Side-chain requirements for a minibinder of an Erythrobacter SH3b domain-containing protein

A binder at this site must deal with aromatic and aliphatic side chains set among carboxylates, many of them on loops. Covering the nonpolar groups releases water, whereas burying an unpaired charge is costly. The target is an SH3b domain-containing protein from Erythrobacter, possibly a single domain of it. Every structure and binding outcome described here is computed, and none is measured.

Target sequence: MTLALRMIAGAIAPMALAAPAAAEHLEPRNACSAMAGADEFRMTLVTAVANRDAEMLQTVVDPDILLDFGGGSGWREMRARLDAADYRLWDELDTVIRLGCDRAYQDSLVMPYYWGQDFGDMDAYGTYIVLGADVPMFATAKGESRIARLRWEAVEAVGFFDMVEGNREAPLWEVQTRNGKRGFVDHTLLRALVDYRLIAEQRDGGWKITTFVAGD

Starting binder sequence: MTEKELTRETRKRLFGQGLTLADAMEVQEMFNDALEAAEEAGGTEEAMNASAEVFFEALKDILKNR

This is the structural model for those sequences.
Amino acid sequence: MTLALRMIAGAIAPMALAAPAAAEHLEPRNACSAMAGADEFRMTLVTAVANRDAEMLQTVVDPDILLDFGGGSGWREMRARLDAADYRLWDELDTVIRLGCDRAYQDSLVMPYYWGQDFGDMDAYGTYIVLGADVPMFATAKGESRIARLRWEAVEAVGFFDMVEGNREAPLWEVQTRNGKRGFVDHTLLRALVDYRLIAEQRDGGWKITTFVAGD
Amino acid sequence: MTEKELTRETRKRLFGQGLTLADAMEVQEMFNDALEAAEEAGGTEEAMNASAEVFFEALKDILKNR
Repeated sequence: MTLALRMIAGAIAPMALAAPAAAEHLEPRNACSAMAGADEFRMTLVTAVANRDAEMLQTVVDPDILLDFGGGSGWREMRARLDAADYRLWDELDTVIRLGCDRAYQDSLVMPYYWGQDFGDMDAYGTYIVLGADVPMFATAKGESRIARLRWEAVEAVGFFDMVEGNREAPLWEVQTRNGKRGFVDHTLLRALVDYRLIAEQRDGGWKITTFVAGD
Repeated sequence: MTEKELTRETRKRLFGQGLTLADAMEVQEMFNDALEAAEEAGGTEEAMNASAEVFFEALKDILKNR
């Protein structure tokens, strides 16, 4: 019996090669844990912040720490801001710790976790992270008609009402998702991408926080 | 300059300024007026640059008077 040579023609499936990054969810994760000494650093930081212990905190802070883009730097300045009520710096540290960590550029450690992620062409000053696994998006500014459920994802603010000091006049903010859905979200569940973030680097004596800044 | 670039630069200048609602509404109105002016002038990059220049001067005045 002569067998004919069979050419197996591969099925041509549509190539969906480029899209999976657009669906990324940004839940807090401990993605820095594999780095040597990172867990010990995080435990010291968490303990210092939980106890408002400035001496313990100093042990993991670079003496030349960058604190803003207007010349604020150094441990002495950081200590003054920790003691000043208007900075709320202990609370800001609490917040970034709770939002996870990641490995970042040149093997640095960052908090929050999402700061280590790639946001492509999104405008950093207009980008917010949805804080939650089931955050309603509404059709109207009055919270009528839930049209979507958002989960730990980046959105862009529409207009400039997100720049209003506090939340006095607009409790729901209009945002747009990466796939173009537009609606209104409780602004207390939105954190600006350029809000406080922490960068730590390895130094002689272990991990040290080298940057704790908001804004540019 | 594109609309996206205008938005980005506007937000950079507003960041941390503590706008009132009235100021934010005025900025939004001026921003929309700048886009409309650029479209009426042909919708080119040059038209946007010209209207953006006027807008940023007005924005400077809002921020200065706070």

The binder has 66 residues in three helices. Its first two helices and their connecting loop face the target, chiefly Y125 and the stretch from G159 to E169. Each round edits the reference, the best design so far.

Round 1 tests R11M+L19A+M25F+Q28E. In the first helix, binder R11 forms a salt bridge with target D162, hydrogen-bonds to the G159 backbone and lies against Y125, G126, F160 and M163. Loop residue L19 pairs backbones with target M163 and E165, while M25 and Q28 in the second helix meet F161 and F160, respectively. The predicted binding call is a loss. No reliable pose emerges. Removing the arginine's charge may contribute, but the edits cannot be separated.

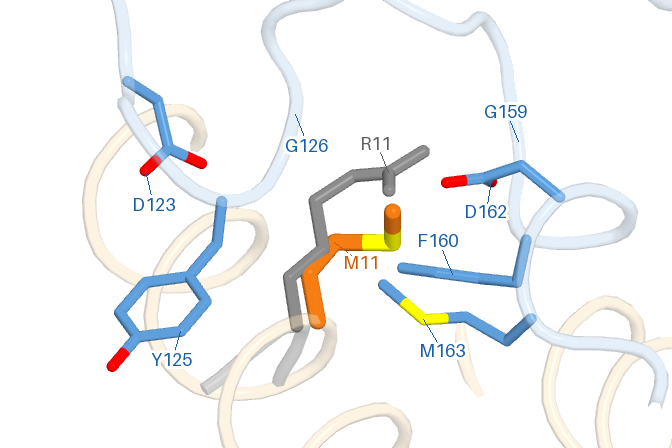
R11M, overlaid on the earlier pose near target G159, F160 and D162, with the old side chain gray, the new one orange and target residues blue. Each close-up shows one of several predicted models, with close polar atoms joined by dashes; only those that persist from model to model count as bonds in the text.

Round 2 tests T7L+F15L. Binder T7, in the first helix, only grazes target D123 and F160, and F15, in the loop, rests on Y125, V194 and G215. The pair yields a tighter predicted binder and becomes the reference. L7 now packs against F160, and L15 retains only Y125. Elsewhere, binder A24 reaches F160 and L21 hydrogen-bonds to the E169 backbone, while M25 leaves F161. Better nonpolar cover of F160 is a plausible cause, although neither edit is isolated.

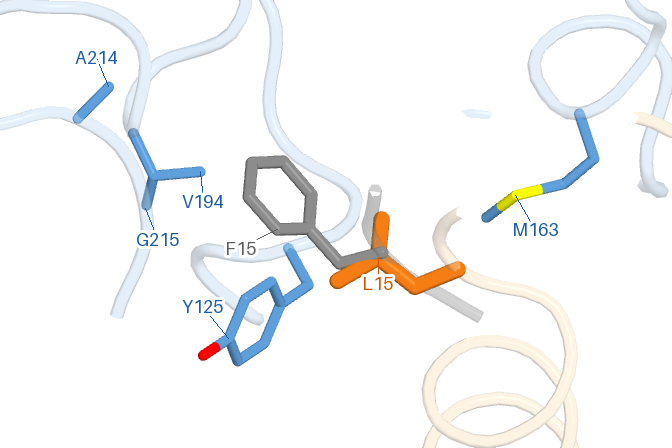
F15L beside target Y125, V194 and G215.

Round 3 tests K4Y+F31L. Binder K4, early in the first helix, brushes target D121 and E156, and F31, in the second, contacts F160. With these edits, predicted affinity falls sharply. The complex cannot be modelled with confidence, and either the tyrosine or the lost ring beside F160 could be responsible.

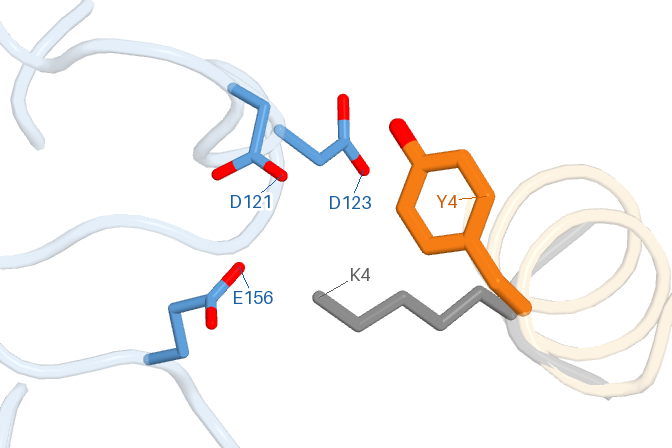
K4Y, overlaid on the earlier pose near target D121, D123 and E156.

Round 4 tests L7T+L21K+N32D+S51A. Binder L7 touches target F160 and L21, in the second helix, touches E169; N32 and S51 have no lasting target contact. The computed call is a loss. The pose is uncertain, perhaps because two interface leucines give way to polar residues.

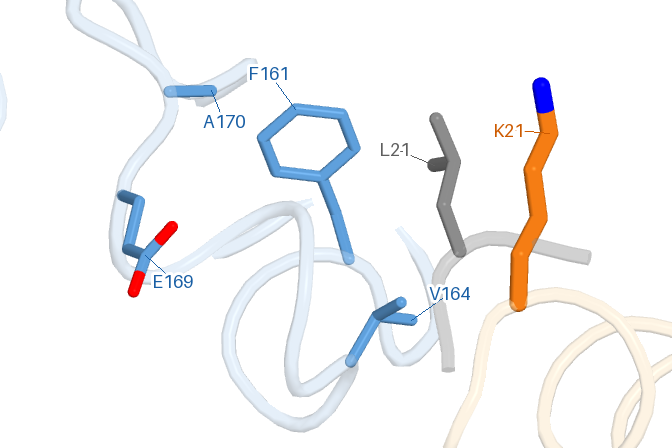
L21K near target F161, V164 and E169.

Round 5 tests L19F. Binder L19 leans on target M163 and shares backbone hydrogen bonds with M163 and E165. The edit yields a much looser predicted binder. No dependable pose remains, suggesting that a rigid ring fits poorly where the two backbones approach closely.

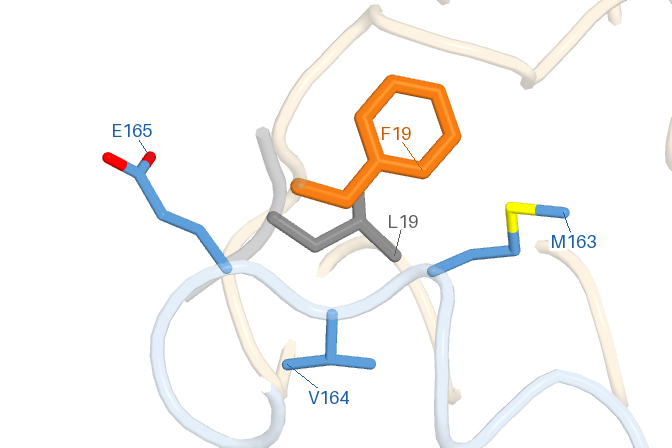
L19F beside target M163, V164 and E165.

Round 6 tests K4V+R11F+L21E+A24T. Binder K4 is marginal, R11 engages target G159, F160, D162 and M163, L21 meets E169, and A24 sits against F160. Predicted affinity falls steeply. Without a credible pose the cause is open, though the edits both remove the partner of D162 and place an acid near E169.

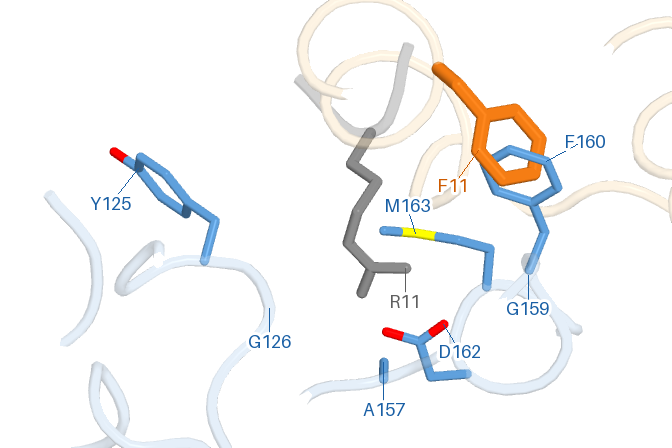
R11F, overlaid on the earlier pose near target F160, D162 and M163.

Round 7 tests L15R, replacing the loop leucine that rests on target Y125. The predicted call is a gain, and the variant becomes the reference. R15 also rests on Y125, so the contacts do not explain the change. Arginine can lie along an aromatic ring, and its charge may suit this acidic surface.

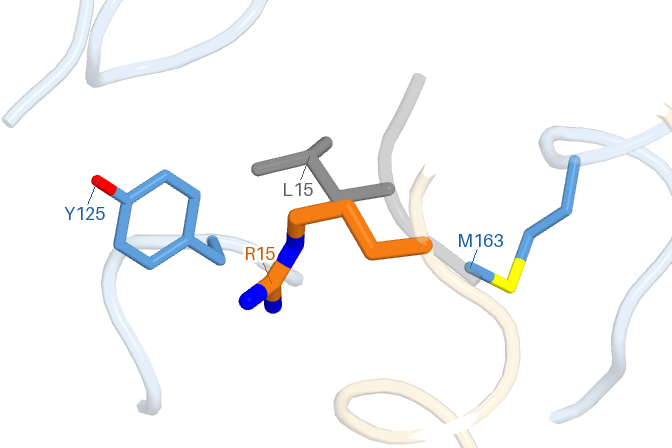
L15R beside target Y125 and M163.

Round 8 tests R15H+L19P. Binder R15 contacts target Y125, while L19 touches M163 and pairs with the E165 backbone. The result is a far looser predicted binder. H15 keeps Y125 and adds a hydrogen bond to the D216 backbone; P19 keeps M163 but loses the E165 pairing. Proline lacks an amide hydrogen and may distort the loop, although the loss of the arginine may also count.

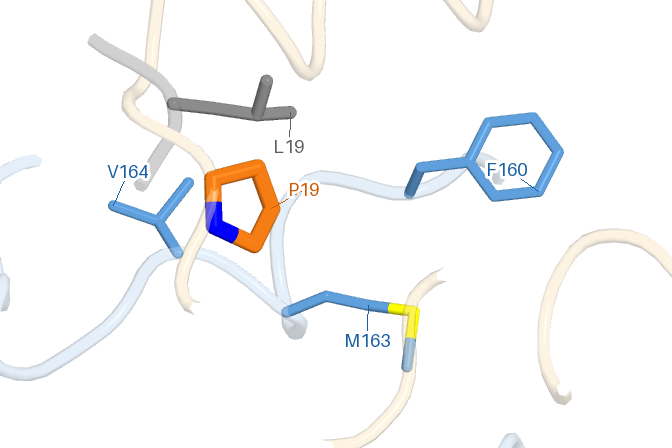
L19P beside target F160, M163 and V164.

Round 9 tests K4I+R15Q+L21N+F31L. In the current reference, binder K4 forms salt bridges with target D121 and E156, R15 contacts Y125, L21 contacts F161 and E169, and F31 contacts F160. Computed affinity drops sharply. No trustworthy pose results, and with so many contacts altered, no single edit can be blamed.

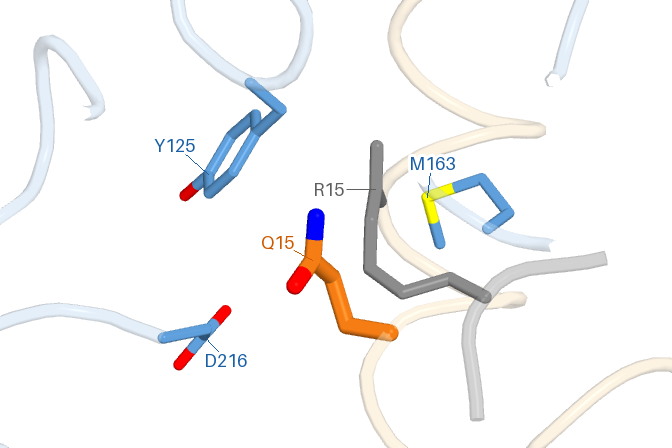
R15Q near target Y125, M163 and D216.

Round 10 tests V27A, at a second-helix valine that touches target F160. The predicted call is essentially no change, and the reference stands. A27 still reaches F160, so the extra methyl groups of valine appear dispensable.

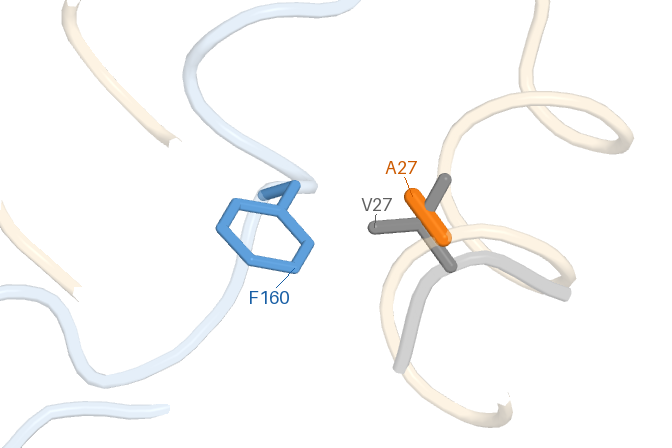
V27A beside target F160.

Round 11 tests L14S+G18N. Binder L14, late in the first helix, packs against target F160 and M163, and loop residue G18 skims E165. The pair yields a much looser predicted binder. Its placement is unresolved. Serine would offer little nonpolar cover, and replacing glycine could strain the loop.

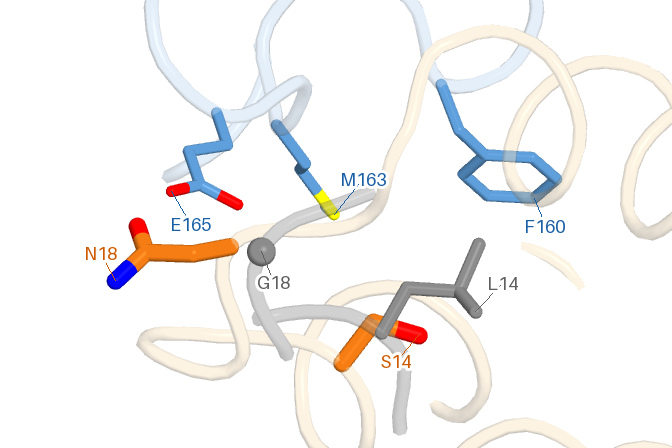
L14S+G18N near target F160, M163 and E165.

Round 12 tests K4F, replacing the lysine that forms salt bridges with target D121 and E156 and a hydrogen bond to the D121 backbone. Predicted affinity rises, and the variant becomes the reference. F4 lies against E156, V158 and Q176, although binder L19 loses its M163 contact and E165 pairing. Ring packing probably outweighs exposed salt bridges here. The similar tyrosine in round 3 came with F31L, so that loss need not reflect position 4.

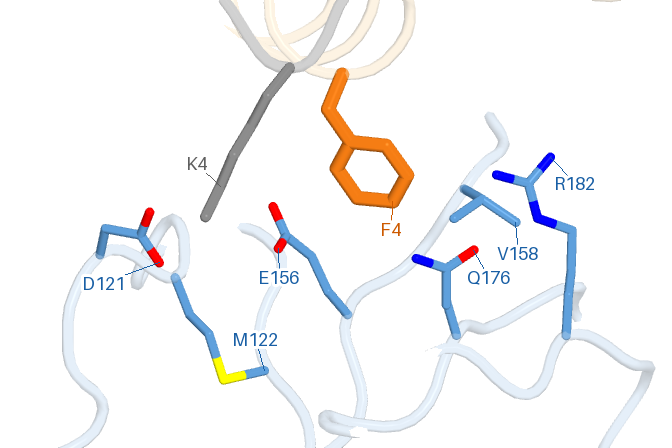
K4F among target D121, E156, V158 and Q176.

Round 13 tests R11Y. Binder R11 still bridges to target D162, hydrogen-bonds to the G159 backbone and packs against F160 and M163. The computed call is a large loss. No convincing pose is found. Like methionine and phenylalanine before it, tyrosine cannot pair a charge with D162, and this isolated edit gives the clearest evidence that the arginine matters.

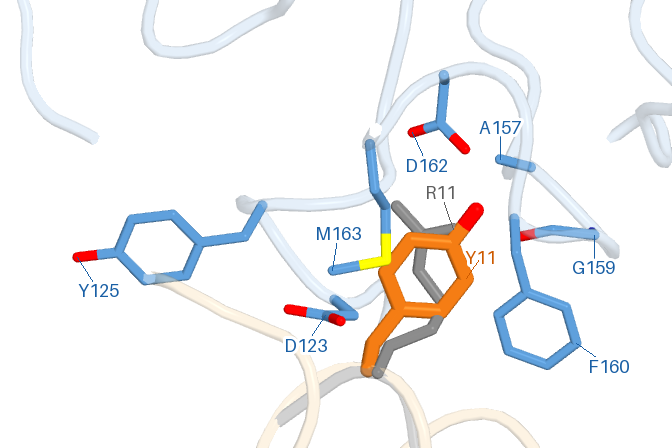
R11Y, overlaid on the earlier pose near target G159, F160 and D162.

Round 14 tests L21F+M25V+K60E+K64E. Binder L21 contacts target F161 and E169, M25 contacts F161, and the two third-helix lysines have no stable target partner. The set yields a tighter predicted binder and becomes the reference. F21 and V25 keep the same partners, the glutamates remain off the interface, and F4 loses E156. A ring beside F161 may pack better, but the contacts do not show which edit helps.

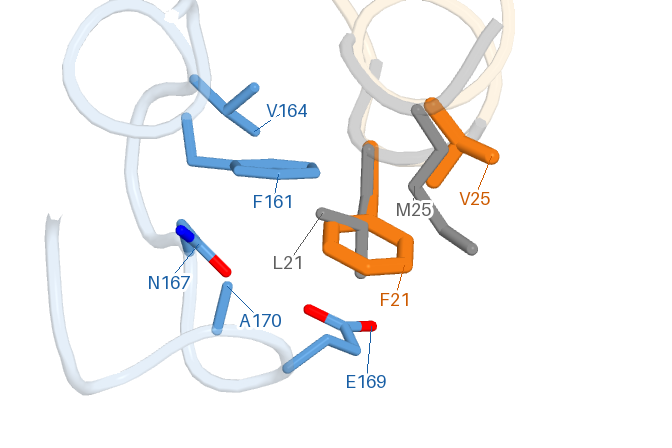
L21F+M25V near target F161, V164 and E169.

Round 15 tests R15K+F31K. Binder R15 lies on target Y125 and F31 on F160. Predicted affinity falls heavily. The pose is again unreliable. R15K preserves charge, whereas F31K puts a charge against a nonpolar ring, making it the likelier, though unproven, cause.

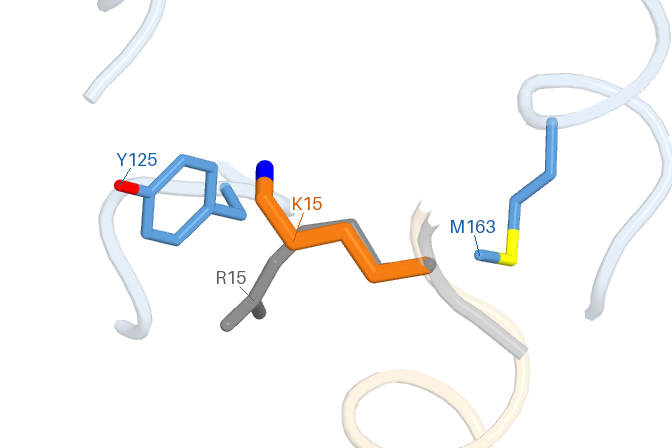
R15K, overlaid on the earlier pose near target Y125 and M163.

Round 16 tests L14V, at the binder leucine that spans target F160 and M163. The predicted call is a loss. V14 keeps M163 but no longer touches F160, presumably because it is too short.

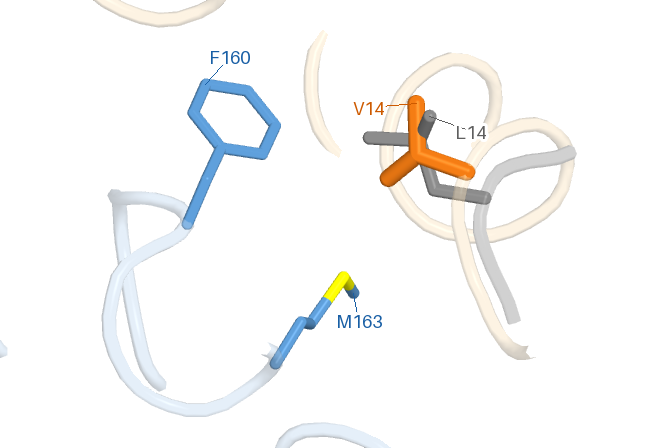
L14V beside target F160 and M163.

The best design is that of round 14, which carries K4F+T7L+F15R+L21F+M25V+K60E+K64E relative to the start. It is predicted to bind far better than the starting binder, with a confidently modelled interface.

Final binder sequence: MTEFELLRETRKRLRGQGLTFADAVEVQEMFNDALEAAEEAGGTEEAMNASAEVFFEALEDILENR

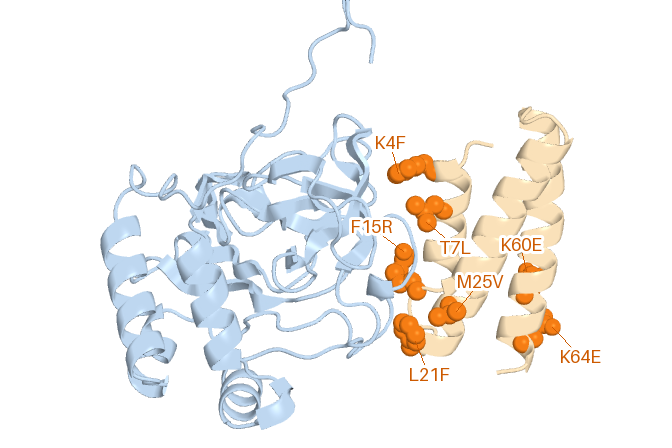
The final complex, with the target pale blue, the binder pale orange and side chains that differ from the start as orange spheres.

The predictions favor a largely nonpolar cradle for target F160, built from binder L7, T10, L14, A24, V27, Q28 and F31, with F21 and V25 covering F161. Position 14 prefers the reach of leucine, while position 27 tolerates alanine. Every variant lacking F31 fares much worse, though always alongside other edits. The models also favor arginine at position 11 for D162 and the G159 backbone, arginine at 15 against Y125, and phenylalanine at 4 against V158 and Q176. Binder E3 and R8 add salt bridges to target R182 and E156, but neither position is tested. The changes to avoid are neutral replacements for R11, phenylalanine at 19 and, on the weaker evidence of combined edits, proline at 19 and polar or charged substitutes at 14, 21 and 31.